A nanobody against the 4a-hydroxytetrahydrobiopterin dehydratase of Thermogymnomonas acidicola

The starting design is a nanobody of 116 residues that sits across a helix and a neighboring strand of its target, 4a-hydroxytetrahydrobiopterin dehydratase. Every structure and outcome described here is computed, and none comes from a binding experiment. Residues are numbered sequentially along each chain, with no antibody numbering scheme applied.

Target sequence: MRNVDLPGRDWVLVPERIRREFRFSSYEKAREFATRIAELAQKEGHHPDITLSYGRVTVELTTHDEMSVTEKDTGMARKIEELFRNMQQ

Starting design: QVQLQESGGGLVQPGGSLRLSCAASGDISSVKRLGWYRQSPGKQRELVATIFSGGVIIHVYSVKGRFTISRENAKNAWYLQMNSLKPEDTGVYYCHALSNSGAESWGQGTQVTVSS

Co-folded model of the target and the binder:
Amino acid sequence: MRNVDLPGRDWVLVPERIRREFRFSSYEKAREFATRIAELAQKEGHHPDITLSYGRVTVELTTHDEMSVTEKDTGMARKIEELFRNMQQ
Amino acid sequence: QVQLQESGGGLVQPGGSLRLSCAASGDISSVKRLGWYRQSPGKQRELVATIFSGGVIIHVYSVKGRFTISRENAKNAWYLQMNSLKPEDTGVYYCHALSNSGAESWGQGTQVTVSS
């Protein structure tokens, strides 16, 4: 298991991955966020597992060929948090 | 403008599997994203899964672990593998494509019925 700095207390370390739920007041806002995460991930070349539910987006990150959490994961998580903060403004 | 046609729907028992296919009339390698939506009786059309041009996938929670979206650019096609089907998965399934220009294309729909 690699020693990595989690991006904050809202990210949970689970076996081989980190995970966070992002909550929204509407399905439309959650869907927009999920879409923007996907667009960011394509640009950065590192793909989260993105699950959409009513009013929520769950993001899981792992580095598959390492079968562990690496700085690719925590770096992407920080960018996703910045995206979330920008959408809350 | 790309034309889309679904296939693979049908009647299946709970716990069963179906594989939906979407055939496109043109090149899908450069579209922004491809997707599957469904419409249950009396409800609005909802997202099931989408795959972006670079391979990033979004699934809705209700199908996570059961449905898998995939694409074959060489065949101008994408798929929805549906496992562990439940009665609440019953509905009309539509394939969807969003071009880089923002134009949307929809298929005509294929019926999926999950009933004992």

The binder's CDR2 lies along the helix. Its F52 rests against the target's T35, A38 and Q42, its V56 against A38, A41, Q42 and the loop residue H47, and its I58 against A34, A38 and the strand residue I50. The backbone of binder residues S53 to G55 hydrogen-bonds to the target's Q42, while binder H59 and Y61 pair backbone to backbone with the target strand at I50 and L52.

In CDR1, K32 forms a salt bridge with the target's E39, and R33 lies near the like charge of the target's R31. From the framework, Y37 hydrogen-bonds to that same arginine, V60 touches the target's L52, and K64 reaches the target's T51 and E60. This design is the first running best, and each round makes its substitutions in the running best of the moment.

Round 1 introduces V31→I + K32→N and gives a better predicted binder. Binder position 31 makes no lasting contact with either side chain. The neutral N32 gives up the salt bridge to the target's E39, but the binder's R33 takes it over and no longer sits close to the target's R31. Relief of that repulsion may explain the gain, although neither substitution is tested alone. Both are carried forward.

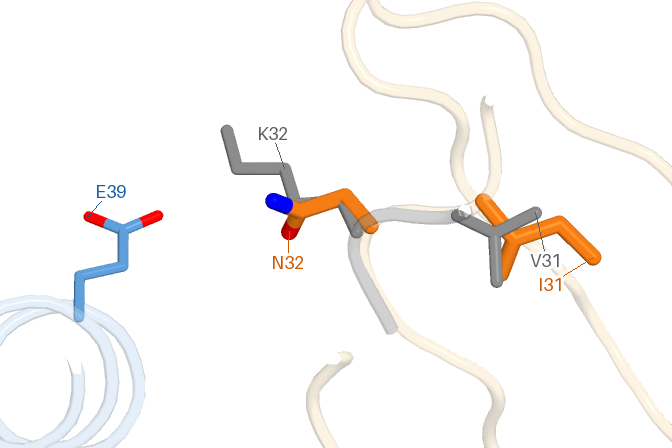
V31→I + K32→N near the target's E39, with old side chains in gray, new ones in orange and target residues in blue. In every panel, a dashed line is a polar contact in that particular model; the description keeps to bonds found in a majority of the models.

In round 2, V56→S is computed to be unfavorable. Valine fills the space among the target's A38, A41, Q42 and H47. Serine hydrogen-bonds to H47 and the backbone of A38, but keeps close packing only with A38. The new polar bonds apparently do not repay the lost nonpolar contact, and valine stays.

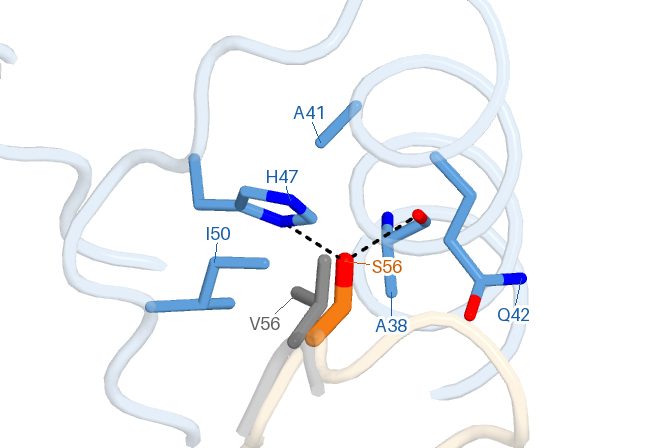
V56→S among the target's A38, A41, Q42, H47 and I50.

With F52→Y + I58→V in round 3, the modelled interface deteriorates sharply. The variant has no reliable placement on the target, so its contacts cannot be read. The original side chains both lie against the target's A38. Adding a hydroxyl to one and removing a carbon from the other could spoil a close fit, but the blame cannot be divided. The pair is dropped.

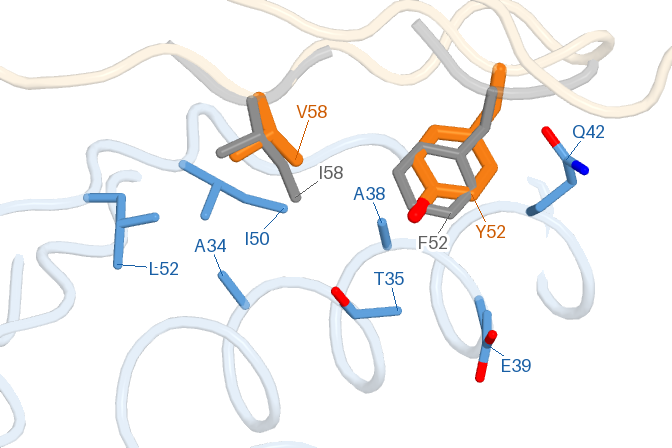
F52→Y + I58→V with the target's A34, T35, A38, E39, Q42, I50 and L52.

Round 4 tries G55→T + V56→R, and the predicted effect is strongly negative. The binding geometry becomes uncertain. G55 only grazes the target's Q42 and H47, but glycine allows backbone turns that threonine resists, and a long, charged arginine may not fit where valine sits. Either could be responsible, and neither is kept.

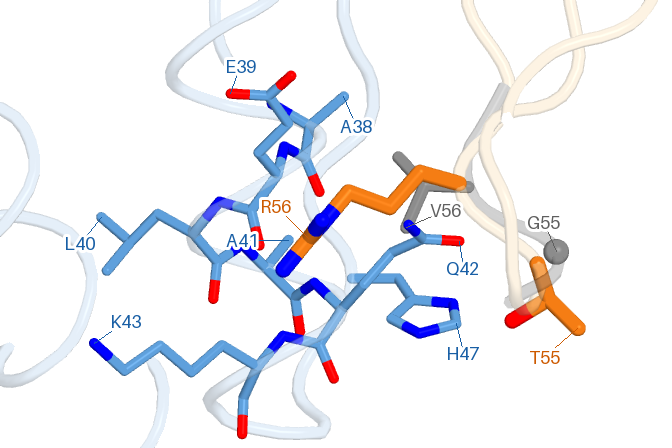
G55→T + V56→R, laid onto the earlier design's pose, with the target's A38 to K43 and H47.

The round 5 variant, R33→T + V56→S, is expected to be a much weaker binder. T33 loses the salt bridge to the target's E39, and S56 again trades packing for a hydrogen bond to H47. The binder's F52 and S53 also lose their hold on the target's Q42. The setback exceeds that of V56→S alone, suggesting that threonine adds a cost in this combination. The running best is unchanged.

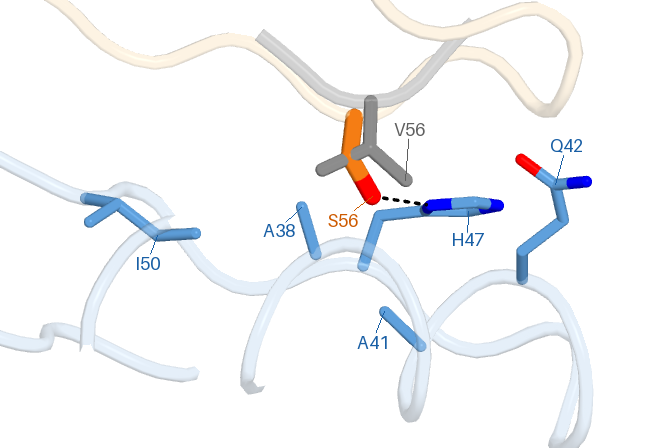
V56→S with the target's A38, A41, Q42, H47 and I50.

Round 6 pairs F52→V + G55→N and yields a far poorer predicted binder. No dependable arrangement of the complex emerges. Valine is probably too short to cover the helix from the target's T35 to Q42 as phenylalanine does, though replacing the glycine may matter too. Both substitutions are discarded.

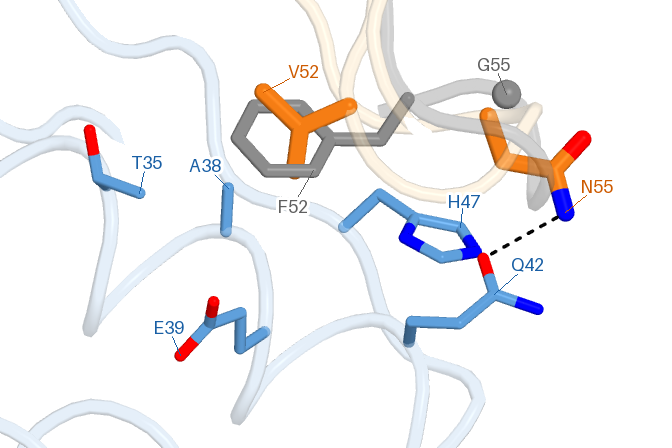
F52→V + G55→N beside the target's T35, A38, E39, Q42 and H47.

In round 7, R33→Y is computed to be favorable. Tyrosine makes no steady contact, the salt bridge to the target's E39 disappears, and so does the hydrogen bond from the binder's S53 backbone to Q42. The contacts do not explain the gain. They do show that this salt bridge is dispensable, so its loss is an incomplete explanation for round 5. Y33 joins the running best.

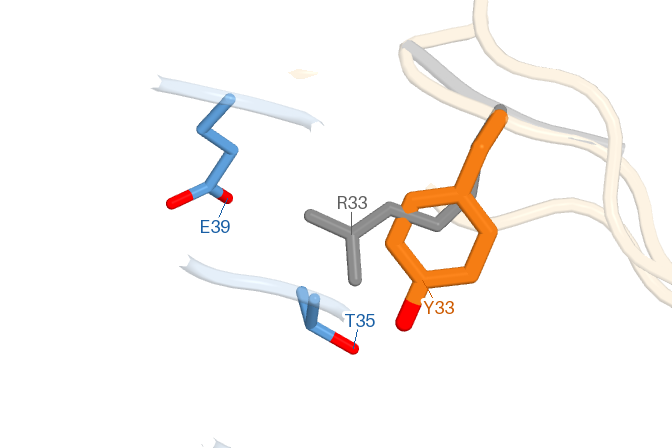
R33→Y near the target's T35 and E39.

For F52→G + I57→V in round 8, the predicted effect is heavily negative. The model cannot settle on how this variant sits. Glycine removes the whole ring, which by now lies against the target's E39 as well as T35, A38 and Q42, whereas the binder's I57 only brushes the target's I50. The missing ring is the likelier cause, though it is not isolated. Neither change survives.

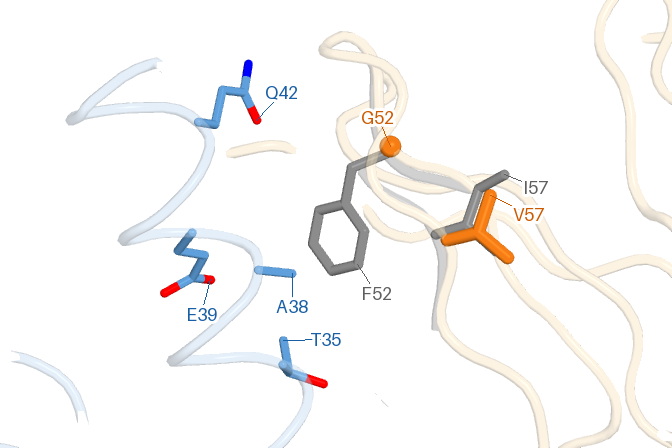
F52→G + I57→V with the target's T35, A38, E39 and Q42.

Round 9 makes F52→Y + G54→Y, and the modelled interface deteriorates greatly. Again the placement is unreliable. Tyrosine at 52 is shared with round 3, which hints that its hydroxyl is poorly accommodated against the helix. A bulky ring at 54 could also disturb the backbone hydrogen bond to the target's Q42. The variant is set aside.

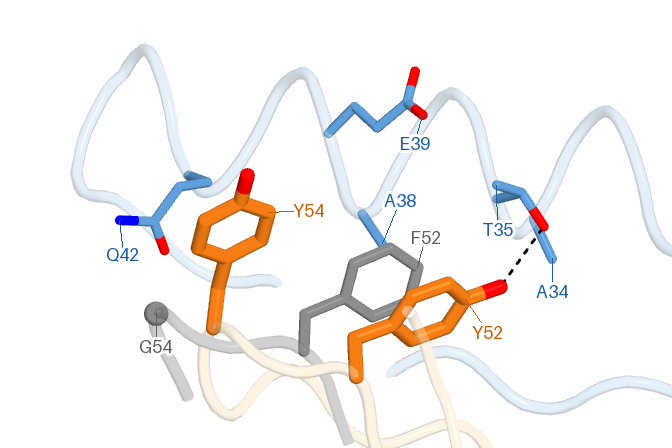
F52→Y + G54→Y with the target's A34, T35, A38, E39 and Q42.

With G54→R + S99→T, the round 10 design is expected to be a stronger binder. R54 keeps the backbone hydrogen bond to the target's Q42 and adds side-chain packing against it, and the bond from the binder's S53 to Q42 returns. Position 99, in CDR3, has no steady contact before or after. A fuller grip on Q42 is a plausible reason, though the two substitutions are not separated. Both enter the running best.

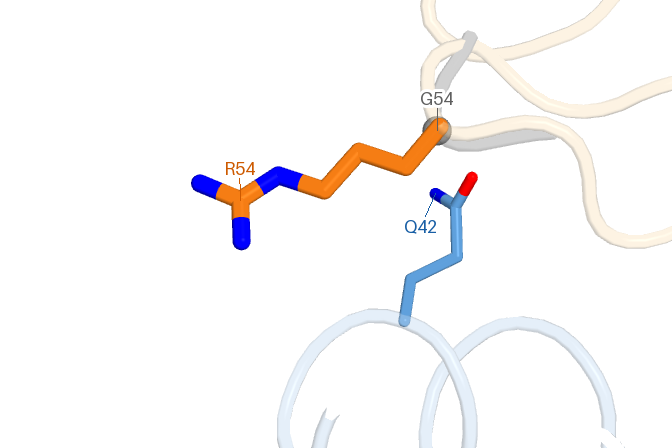
G54→R next to the target's Q42.

Round 11 applies N32→K + Y33→R, which is computed to be highly unfavorable. K32 regains its salt bridge to the target's E39, while position 33 skims T35 with either side chain. The binder's L47 gains contact with the target's R31, and its K64 a salt bridge with E60. These additions do not account for the decline, but the result agrees with rounds 1 and 7, where removing these positive residues accompanied improvement. N32 and Y33 remain.

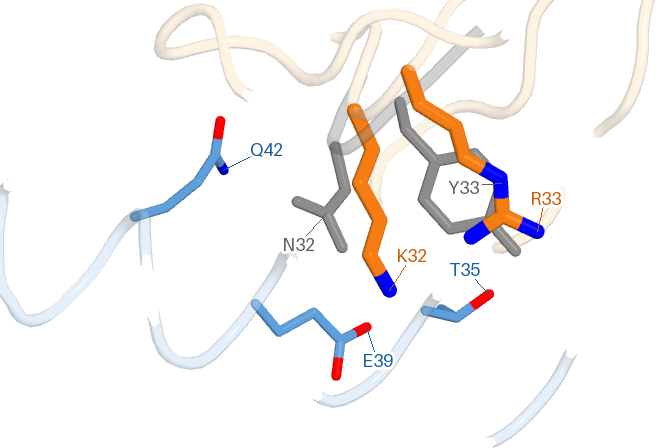
N32→K + Y33→R with the target's T35, E39 and Q42.

In round 12, N32→T + I58→S gives a much poorer predicted binder. Its position on the target is left in doubt. N32 has only a glancing contact with the target's E39 and Q42, while I58 spans helix and strand at A34, A38 and I50. A small, polar serine would leave that hydrophobic patch uncovered, which is the more probable cause. The pair is rejected.

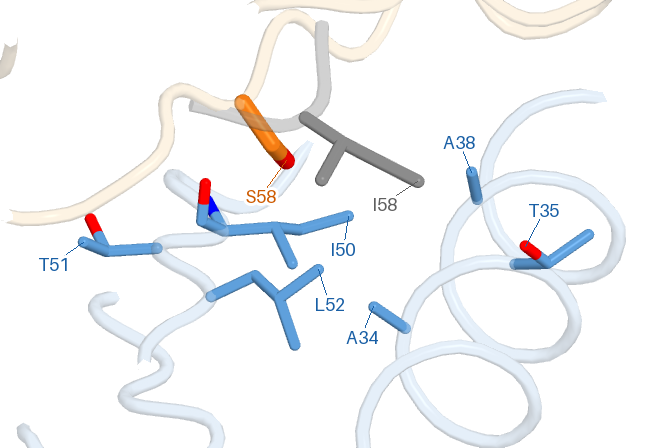
I58→S, laid onto the earlier design's pose, with the target's A34, T35, A38, I50, T51 and L52.

Round 13 tests R54→S, and the predicted effect is negative. Serine keeps the backbone bond and the packing with the target's Q42 and adds a further hydrogen bond to it. The binder's N32 also bonds to Q42 and its Y33 settles against T35, but V56 loses its contact with Q42. That shift may outweigh the gains, though the contacts are not decisive. Arginine, preferred in this direct comparison, is retained.

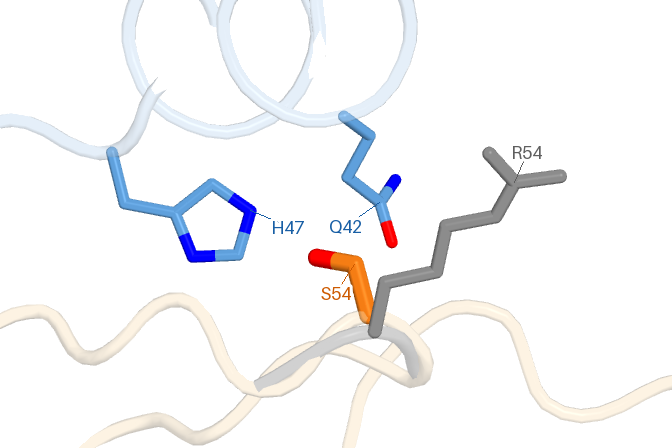
R54→S beside the target's Q42 and H47.

Under Y33→F + H59→Q in round 14, the modelled interface deteriorates markedly. F33 just reaches the target's T35, as tyrosine does, and Q59 preserves the backbone pairing with I50 and L52. The only loss is the contact between the binder's Y61 and the target's S53, which seems too little to explain so large a decline. Neither substitution is adopted.

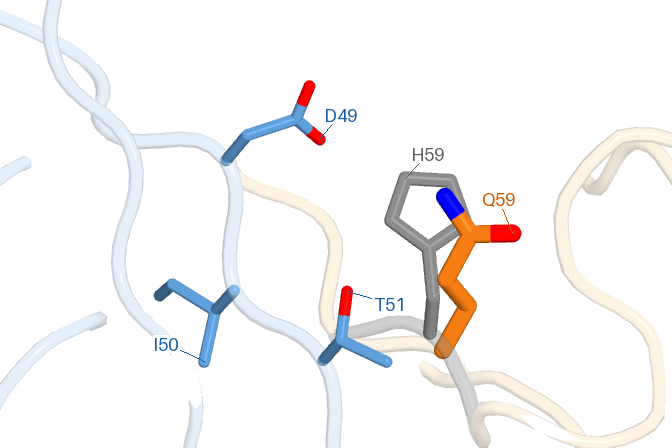
H59→Q alongside the target's D49, I50 and T51.

Round 15 combines F52→N + V56→W, and the result is expected to be a far weaker binder. No trustworthy complex is obtained. Asparagine offers a small polar group where a ring covers the helix, and tryptophan is probably too large for the valine's niche by the target's A41 and H47. The running best keeps F52 and V56.

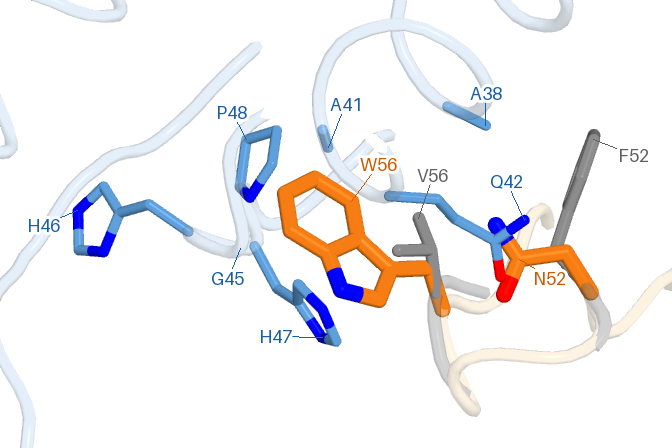
F52→N + V56→W, laid onto the earlier design's pose, with the target's A38, A41, Q42 and G45 to P48.

In round 16, V56→S is computed to be strongly unfavorable. Serine hydrogen-bonds to the target's H47 and A38 backbone and still touches A38 and Q42, but it loses the valine's packing with A41 and H47. The binder's K64 also loses a salt bridge to the target's D49. As in round 2, the site appears to prefer nonpolar bulk to added hydrogen bonds, and valine stays.

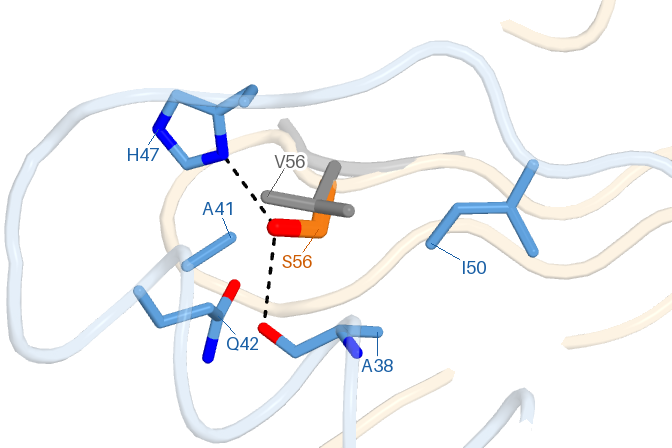
V56→S surrounded by the target's A38, A41, Q42, H47 and I50.

The best design overall is that of round 10, carrying V31→I + K32→N + R33→Y + G54→R + S99→T. It is a far better predicted binder than the starting design, and its interface is modelled with confidence.

Final design: QVQLQESGGGLVQPGGSLRLSCAASGDISSINYLGWYRQSPGKQRELVATIFSRGVIIHVYSVKGRFTISRENAKNAWYLQMNSLKPEDTGVYYCHALTNSGAESWGQGTQVTVSS

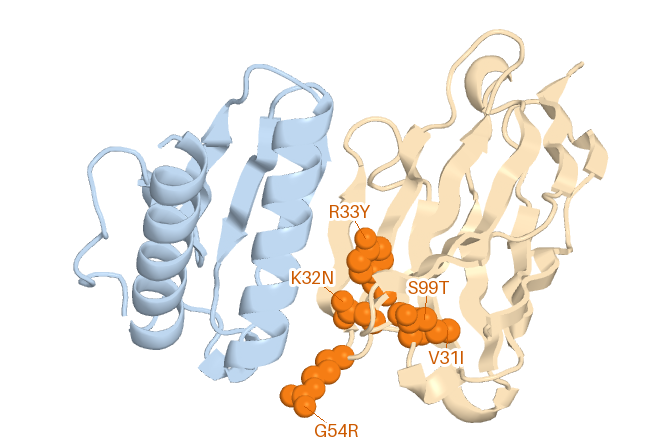
The final complex, with the target in pale blue, the binder in pale orange and side chains that differ from the start as orange spheres.

For this target, the predictions favor a closely fitted hydrophobic core in CDR2: phenylalanine at 52 along the helix, valine at 56 between the helix and the target's H47, and isoleucine at 58 between helix and strand. The evidence is most direct for V56, since F52 and I58 change only alongside other residues. Around this core, the favored design holds the target's Q42 through the backbone of binder residues 53 and 54, with arginine preferred to serine at 54 and glycine retained at 55. Binder H59 and Y61 pair with the target strand, Y37 meets the target's R31, and K64 meets D49 and T51.

In CDR1, the predictions favor neutral N32 and Y33 over the original lysine and arginine, even though the target's E39 offers a salt bridge. They weigh against shrinking, enlarging or adding polarity to the core side chains, and against accepting a new hydrogen bond at the price of snug nonpolar packing.